Side-chain replacements in a minibinder against a nuclear pore complex subunit

Target, a eukaryotic nuclear pore complex subunit: MASNINGADKGELLEEQKQEIREAFHLFDLNNDGHLGFHELKIAMKALGFEPTKKEVLDMIAEYDVNDKNLINYDNFFQEMGQRILERDKDSEIERAFKLFDEDSTGKISLKNLRRVAKELGDELGDDELRAMIDEFDLDDDGEINFDEFKRICQDD

Starting binder: PSEEVIEYIEKIERIFDFLGRRLGPSEEENEKMKNLVLEKVVGGEFTPEELQEKIMEVLGDIDEIAELMILNNVLLMMKKKKFGIN

Backbone model:
């Protein structure tokens, strides 16, 4: 079992993670000038799986914006995304998926939430099948799927 | 199409490839969504400034499409674990 070093380093990015950061920067540097503006940065962060607020994006640019151009360059982008990936855990990615199902923000996935998702995707599961899916994962038998139960679904290899 | 439009089409294609690897949609679904987005870009006549704005709009649509891809992957995992998809 690998563990992070206390206080000295937050760990190291995998080569795949480094490549994702590099690729995201170049894909969203639409004018190929080696910098990202506010909108390009926001979308690049979303493509990397983050959900930044407007304030977070502006604060990030302001941290590195010596010339008041409202731009961030590659090295600063790589550093910021790398730090955020190392701070992110698997629970945050699963939480994003959970929130997409729990669109009414009740904190649980209901039969109504599943029915809506199945309909949006064109899936023809009937109510009996949707109930059976909830019952399979519903630990406390309250008729809905909580976040911990949802995590067990998403830990499929 | 102009050389600038071709370059933007290639960028859009690579963006969808990047999203597909990260989000895991089926190859068929990713290709269908990619083609729908590309039709909006290629079908218009745009100045360079308008092309950049349209790419940013398309990227906004791609973000919504990526959310549908996430939902689909999880629903498939649930169906597999409950019904053993054959």
């Amino acid at each position: 079992m690998a563990s992070n070093i206390n206080g000295a380093d937050k760990g190291e990015l995998l080569e795949e993670q480094k490549q994702e950061i590099r690729e995201a920067f170049h894909l969203f540097d639409l004018n190929n000038d080696g910098h990202l503006g506010f909108h390009e940065l926001k979308i690049a962060m979303k493509a990397l799986g983050f959900e930044p607020t407007k304030k977070e994006v502006l604060d990030m640019i302001a941290e590195y914006d010596v010339n008041d151009k409202n731009l961030i360059n590659y090295d600063n982008f790589f550093q910021e995304m790398g730090q955020r990936i190392l701070e992110r855990d698997k629970d945050s990615e699963i939480e994003r998926a959970f929130k997409l199902f729990d669109e009414d923000s009740t904190g649980k996935i209901s039969l109504k939430n599943l029915r809506r998702v199945a309909k949006e995707l064109g899936d023809e599961l009937g109510d009996d099948e949707l109930r059976a899916m909830i019952d399979e994962f519903d630990l406390d038998d309250d008729g809905e799927i909580n976040f911990d139960e949802f995590k067990r679904i998403c830990q499929d290899d | 199409p102009s050389e600038e439009v071709i370059e933007y089409i290639e960028k859009i294609e690579r963006i969808f490839d990047f999203l597909g690897r990260r989000l895991g949609p089926s190859e068929e679904e990713n290709e269908k969504m990619k083609n729908l987005v590309l039709e909006k870009v290629v079908g218009g006549e745009f100045t360079p400034e308008e092309l950049q704005e349209k790419i940013m709009e398309v990227l906004g649509d791609i973000d919504e499409i990526a959310e549908l891809m996430i939902l689909n992957n999880v629903l498939l995992m649930m169906k597999k674990k409950k019904f053993g998809i054959n």

All structures and binding outcomes here are computer predictions, not measurements.

1. I70Y came out behind the starting design in the prediction. Ile70, on binder helix 3, had rested against target Ala97 and Leu100. The variant could not be placed reliably, so crowding by the larger tyrosine was only a possible cause. The start remained the reference, the design on which the next variant was built.

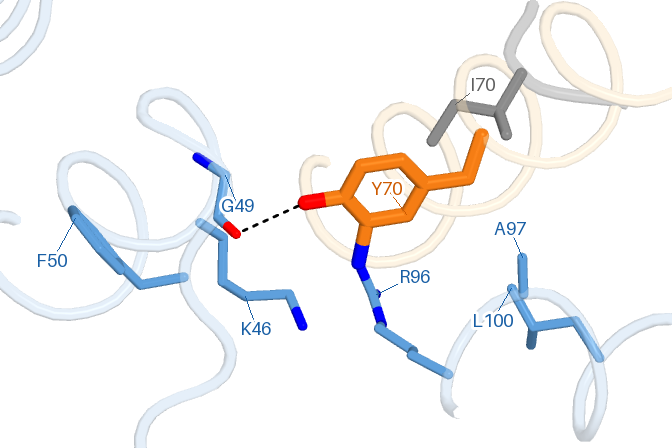
I70Y near target Arg96, Ala97 and Leu100, with the old side chain gray, the new one orange and target residues blue. Dashes in these pictures mark polar contacts in a single prediction; the text counts only contacts that most of the models share.

2. E67D came out far ahead in the prediction and became the reference. Both acids touched target Leu100 from helix 3, but the shorter aspartate also formed a salt bridge with target Lys46, despite the like charge of Glu51 nearby. Binder Asp63 gained a backbone hydrogen bond with the same lysine. Removing one methylene probably positioned the charge better.

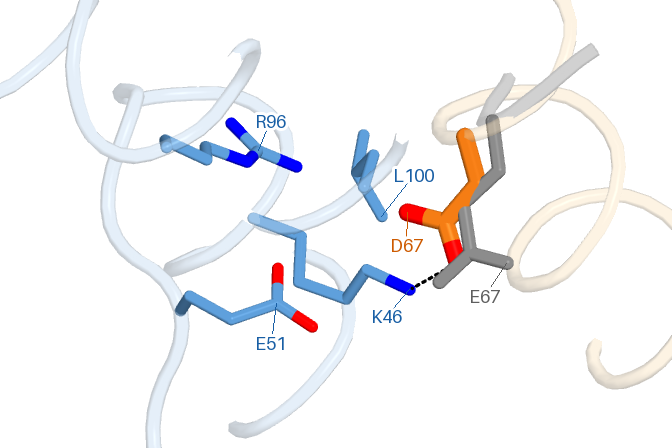
E67D with target Lys46, Glu51 and Leu100.

3. I62V put the design far behind the reference. Either side chain only grazed target Ile43, so direct contacts did not explain the drop. Elsewhere, binder Arg22 and Asp63 lost their respective salt bridges to target Glu93 and Lys42, suggesting that this helix 3 isoleucine helped hold the binder in position.

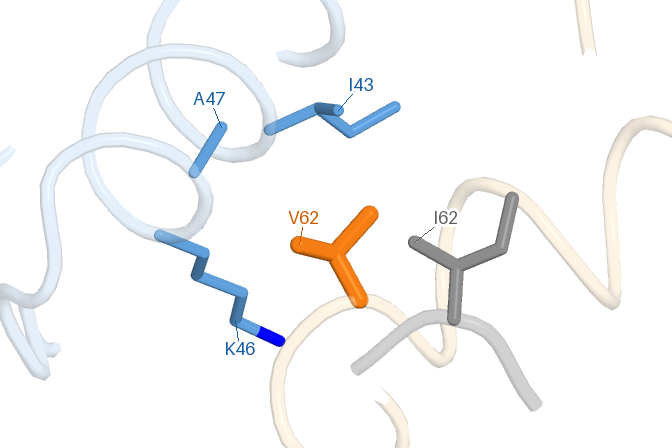
I62V near target Ile43, Lys46 and Ala47, with the old binder laid onto the new pose.

4. L23I with K79Y also landed far behind. Leu23 on helix 1 had brushed target Lys46 and Ala47, while Lys79 on helix 3 had paired with target Asp123 and leaned on Leu125. The variant had no dependable modelled arrangement, and neither replacement could be singled out.

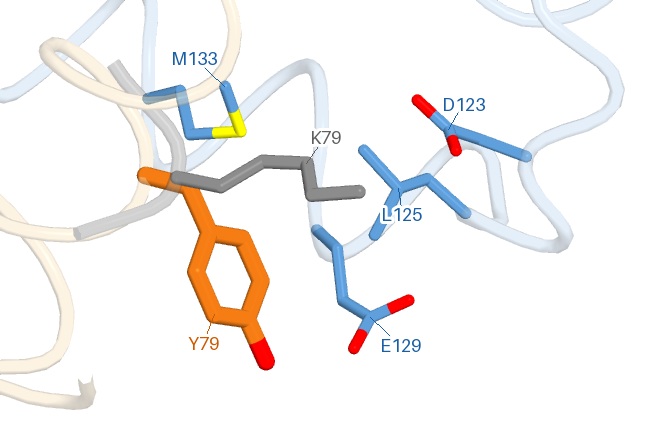
K79Y with target Asp123, Leu125, Glu129 and Met133.

5. The prediction placed K11A with I15H far behind. On helix 1, Lys11 had hydrogen-bonded to target Asn32 and the backbone of His26 and Asp29, and Ile15 had covered target Leu27 and Phe28. An alanine side chain cannot make those bonds, and histidine may fit the greasy patch poorly, but the variant's placement was too uncertain to check either idea.

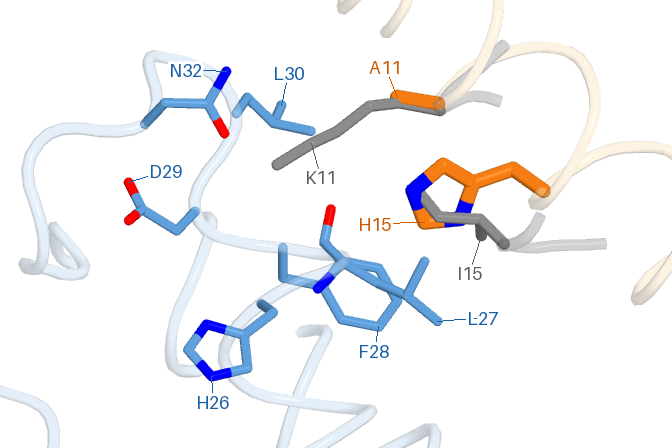
K11A and I15H near target His26, Leu27, Phe28, Asp29 and Asn32, with the variant laid onto the earlier design's pose.

6. V74G with K82W came out about level and was not kept. On helix 3, glycine gave up nearly all of valine's packing against target Phe101, Phe150 and Cys154. Tryptophan lost lysine's salt bridge to target Glu136 but kept its packing partners and reached Glu129. Binder Met78 gained contact with target Phe101, so gains may have offset losses.

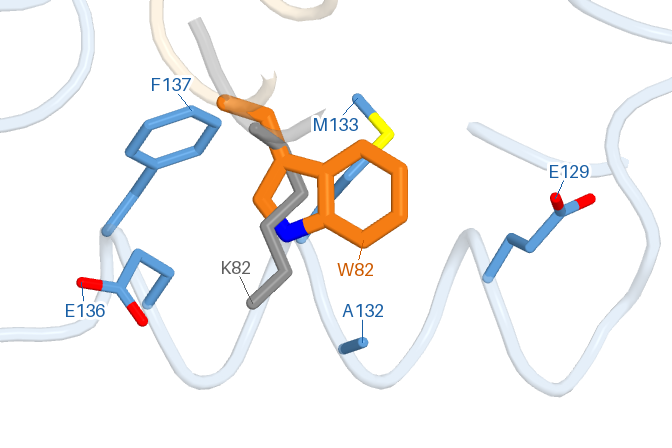
K82W with target Glu129, Ala132, Met133 and Glu136.

7. L59V fell far behind in the prediction. From helix 3, leucine had spanned target Leu30, Glu40 and Ile43, whereas valine no longer reached Glu40. Binder Met56 also lost contact with target His39. This surface appeared to need leucine's longer reach.

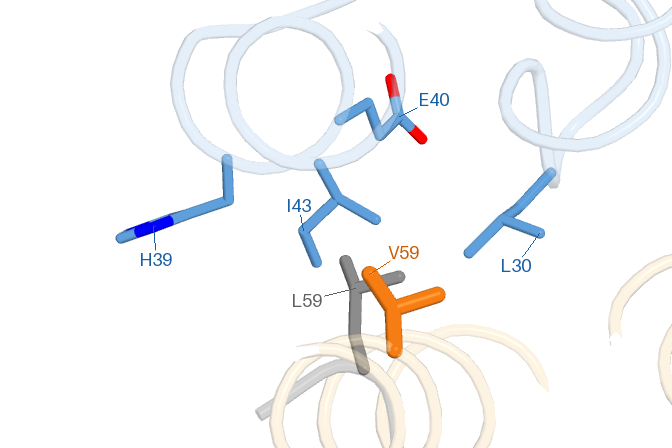
L59V with target Leu30, His39, Glu40 and Ile43.

8. With L75E, the design came out far behind. This helix 3 position still lay against target Leu121 and Asp123, but now brought a negative charge close to the aspartate. Repulsion, plus the cost of taking a carboxylate out of water beside a leucine, was the likely reason.

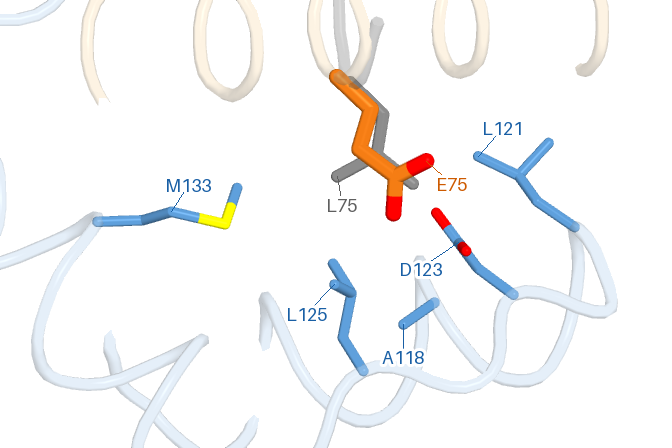
L75E with target Leu121, Asp123 and Leu125.

9. F18L finished far behind the reference. The ring on helix 1 had lain across target Glu23, Ala24, Leu27 and Ala47, while leucine held no lasting contact. Being hydrophobic was apparently insufficient without the ring's broad face.

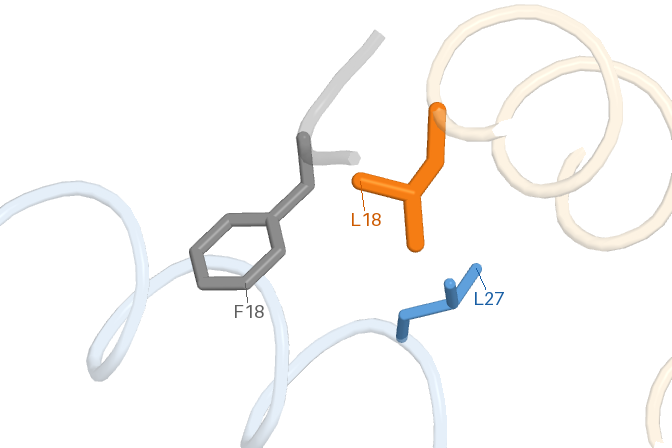
F18L near target Leu27, with the old binder laid onto the new pose.

10. Together, R22V and K81T came out far behind. Arg22 on helix 1 had formed salt bridges with target Glu20 and Glu93 and a hydrogen bond to the Leu48 backbone. Lys81 on helix 3 had bonded to the backbone of target Arg152 and Ile153. The shorter replacements retained some packing but none of these polar links, and either loss could have mattered.

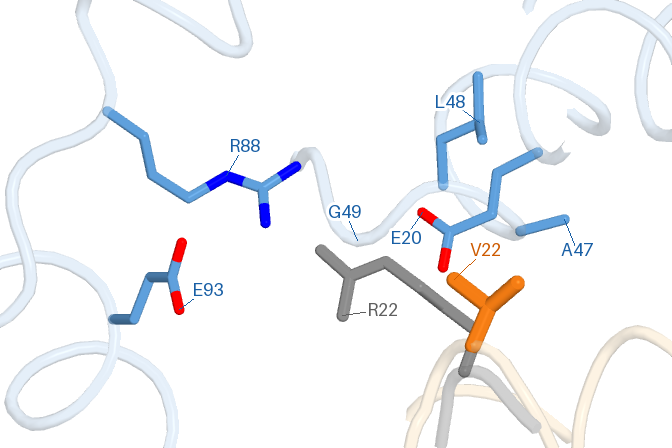
R22V with target Glu20, Leu48, Arg88 and Glu93.

11. E29F moved ahead in the prediction and joined E67D in the reference. The glutamate on helix 2 had no stable target partner, whereas phenylalanine reached target Leu121. Binder Leu71 gained contact with that leucine too, so a larger hydrophobic cluster plausibly explained the improvement.

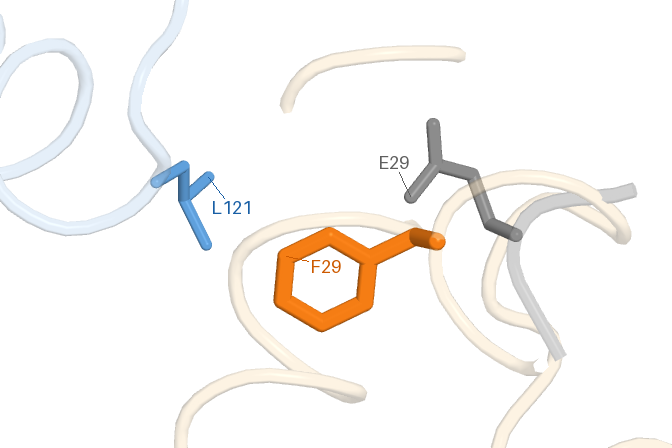
E29F with target Leu121.

12. I15Q with I55K came out ahead, and both were carried forward. Gln15 preserved the packing against target Leu27 and Phe28 and added a hydrogen bond to the Leu27 backbone. On helix 3, where Ile55 had only skimmed target Leu30, lysine lay against it and bonded to its backbone and to target Asn31. Both side chains offer a carbon stem for packing and a tip that donates hydrogen bonds, though their separate contributions were unknown.

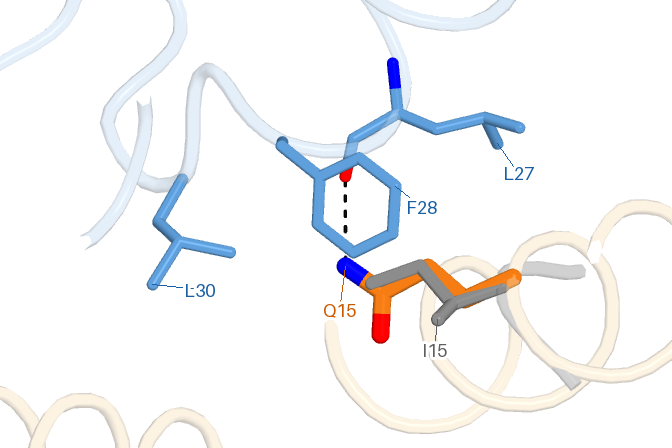
I15Q with target Leu27, Phe28 and Leu30.

13. K55N with K79V dropped behind this new reference. Asparagine still touched target Leu30 but made neither of Lys55's hydrogen bonds, perhaps for lack of reach. Valine lost Lys79's salt bridge to target Asp123 and only brushed Leu125 and Met133. The two effects could not be separated.

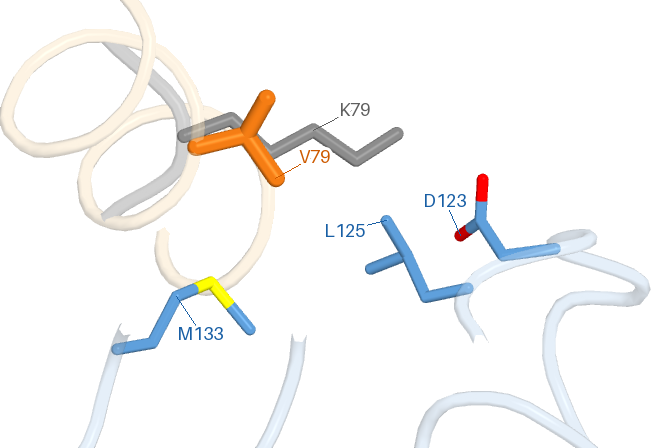
K79V with target Asp123, Leu125 and Met133.

14. F83L left the prediction about even and was not adopted. Near the end of helix 3, phenylalanine had touched target Glu129 and Met133, while leucine found no steady partner. Binder Leu75 picked up contact with target Met133, which may have compensated.

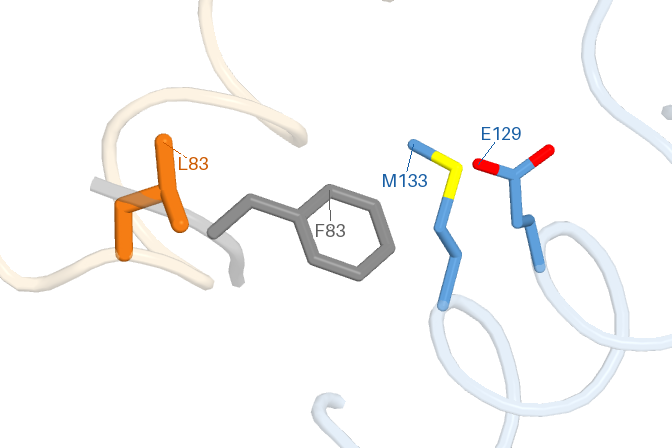
F83L with target Glu129 and Met133.

15. R21K with K79Y roughly tied with the reference, which stayed in place. Helix 1 lost Arg21's salt bridge to target Glu23. Tyrosine traded the bridge to target Asp123 for contact with Met133, while still touching Leu125. Its tolerance here pointed toward L23I as the trouble in variant 4, although the backgrounds differed.

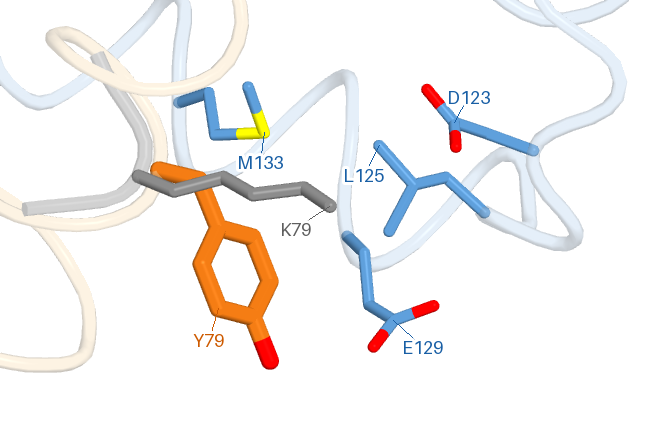
K79Y beside target Asp123, Leu125 and Met133.

16. K79F alone came out about level and was not kept. Like tyrosine, phenylalanine lay against target Leu125 and Met133 without bridging to Asp123. Aromatic packing seemed a fair exchange for the charge pair at this mixed site.

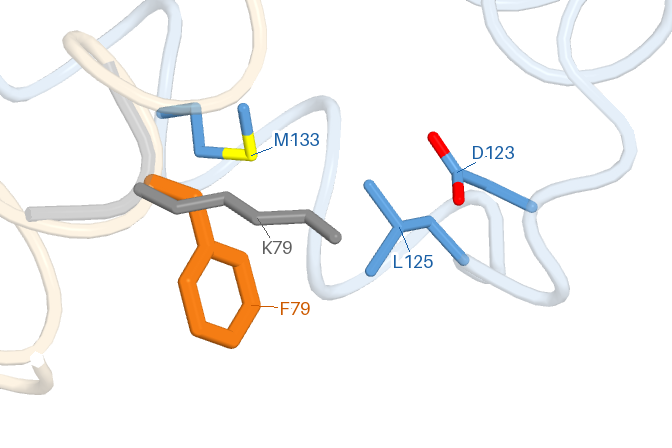
K79F with target Asp123, Leu125 and Met133.

17. R22K with L59A came out behind in the prediction. Lysine kept the salt bridge to target Glu20 but lost arginine's links to Glu93 and the Leu48 backbone. Alanine scarcely reached target Leu30 and gave up His39, Glu40 and Ile43. Either replacement could have contributed, in line with variants 7 and 10.

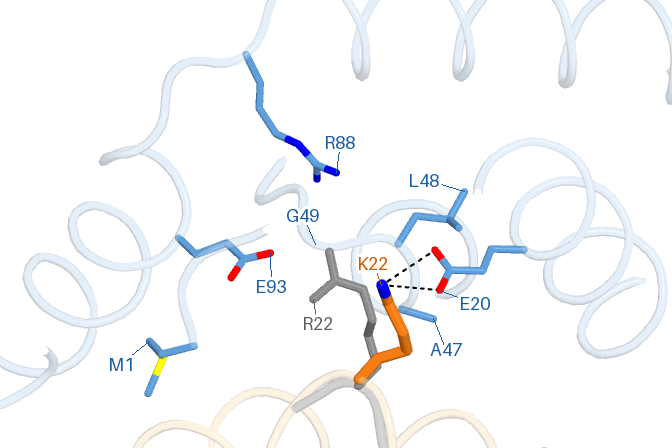
R22K with target Glu20, Leu48, Arg88 and Glu93.

The best design was variant 12, carrying I15Q, E29F, I55K and E67D. It came out far ahead of the start in predicted binding, with a confidently modelled interface.

Final binder: PSEEVIEYIEKIERQFDFLGRRLGPSEEFNEKMKNLVLEKVVGGEFTPEELQEKKMEVLGDIDEIADLMILNNVLLMMKKKKFGIN

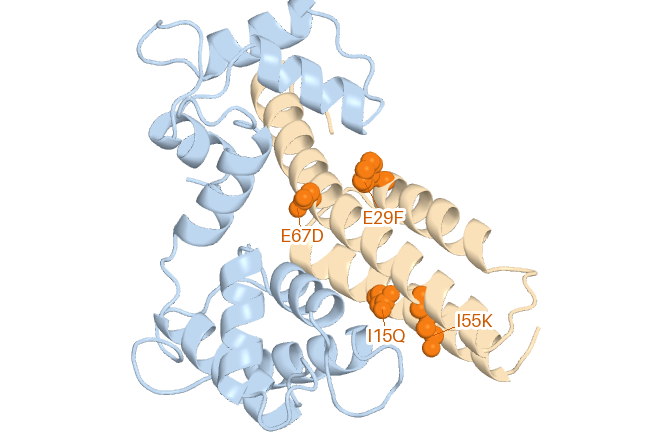
The final complex, with the target pale blue, the binder pale orange and the I15Q, E29F, I55K and E67D side chains as orange spheres.

Against this target, the predictions favored an interface carried by binder helices 1 and 3, with hydrophobic side chains large enough to reach their partners. These included an aromatic ring at binder position 18 over target Leu27 and Ala47, leucine at 59 across target Leu30, Glu40 and Ile43, and leucine at 75 beside target Leu121, joined by phenylalanine at 29 from helix 2. Binder Leu71 and Met78 also packed around target Phe101 but were never varied.

Among polar residues, the clearest preference was aspartate at binder position 67, facing target Lys46. Paired replacements gave less direct support to long hydrogen-bond donors that reached the target backbone: binder Lys11, Gln15, Arg22, Lys55 and Lys81. Binder position 79 accepted lysine or an aromatic ring, and 83 tolerated leucine. The predictions argued against shrinking binder Phe18, Leu59 or even the barely contacting Ile62, putting tyrosine at 70, or placing an acid at 75 next to target Asp123.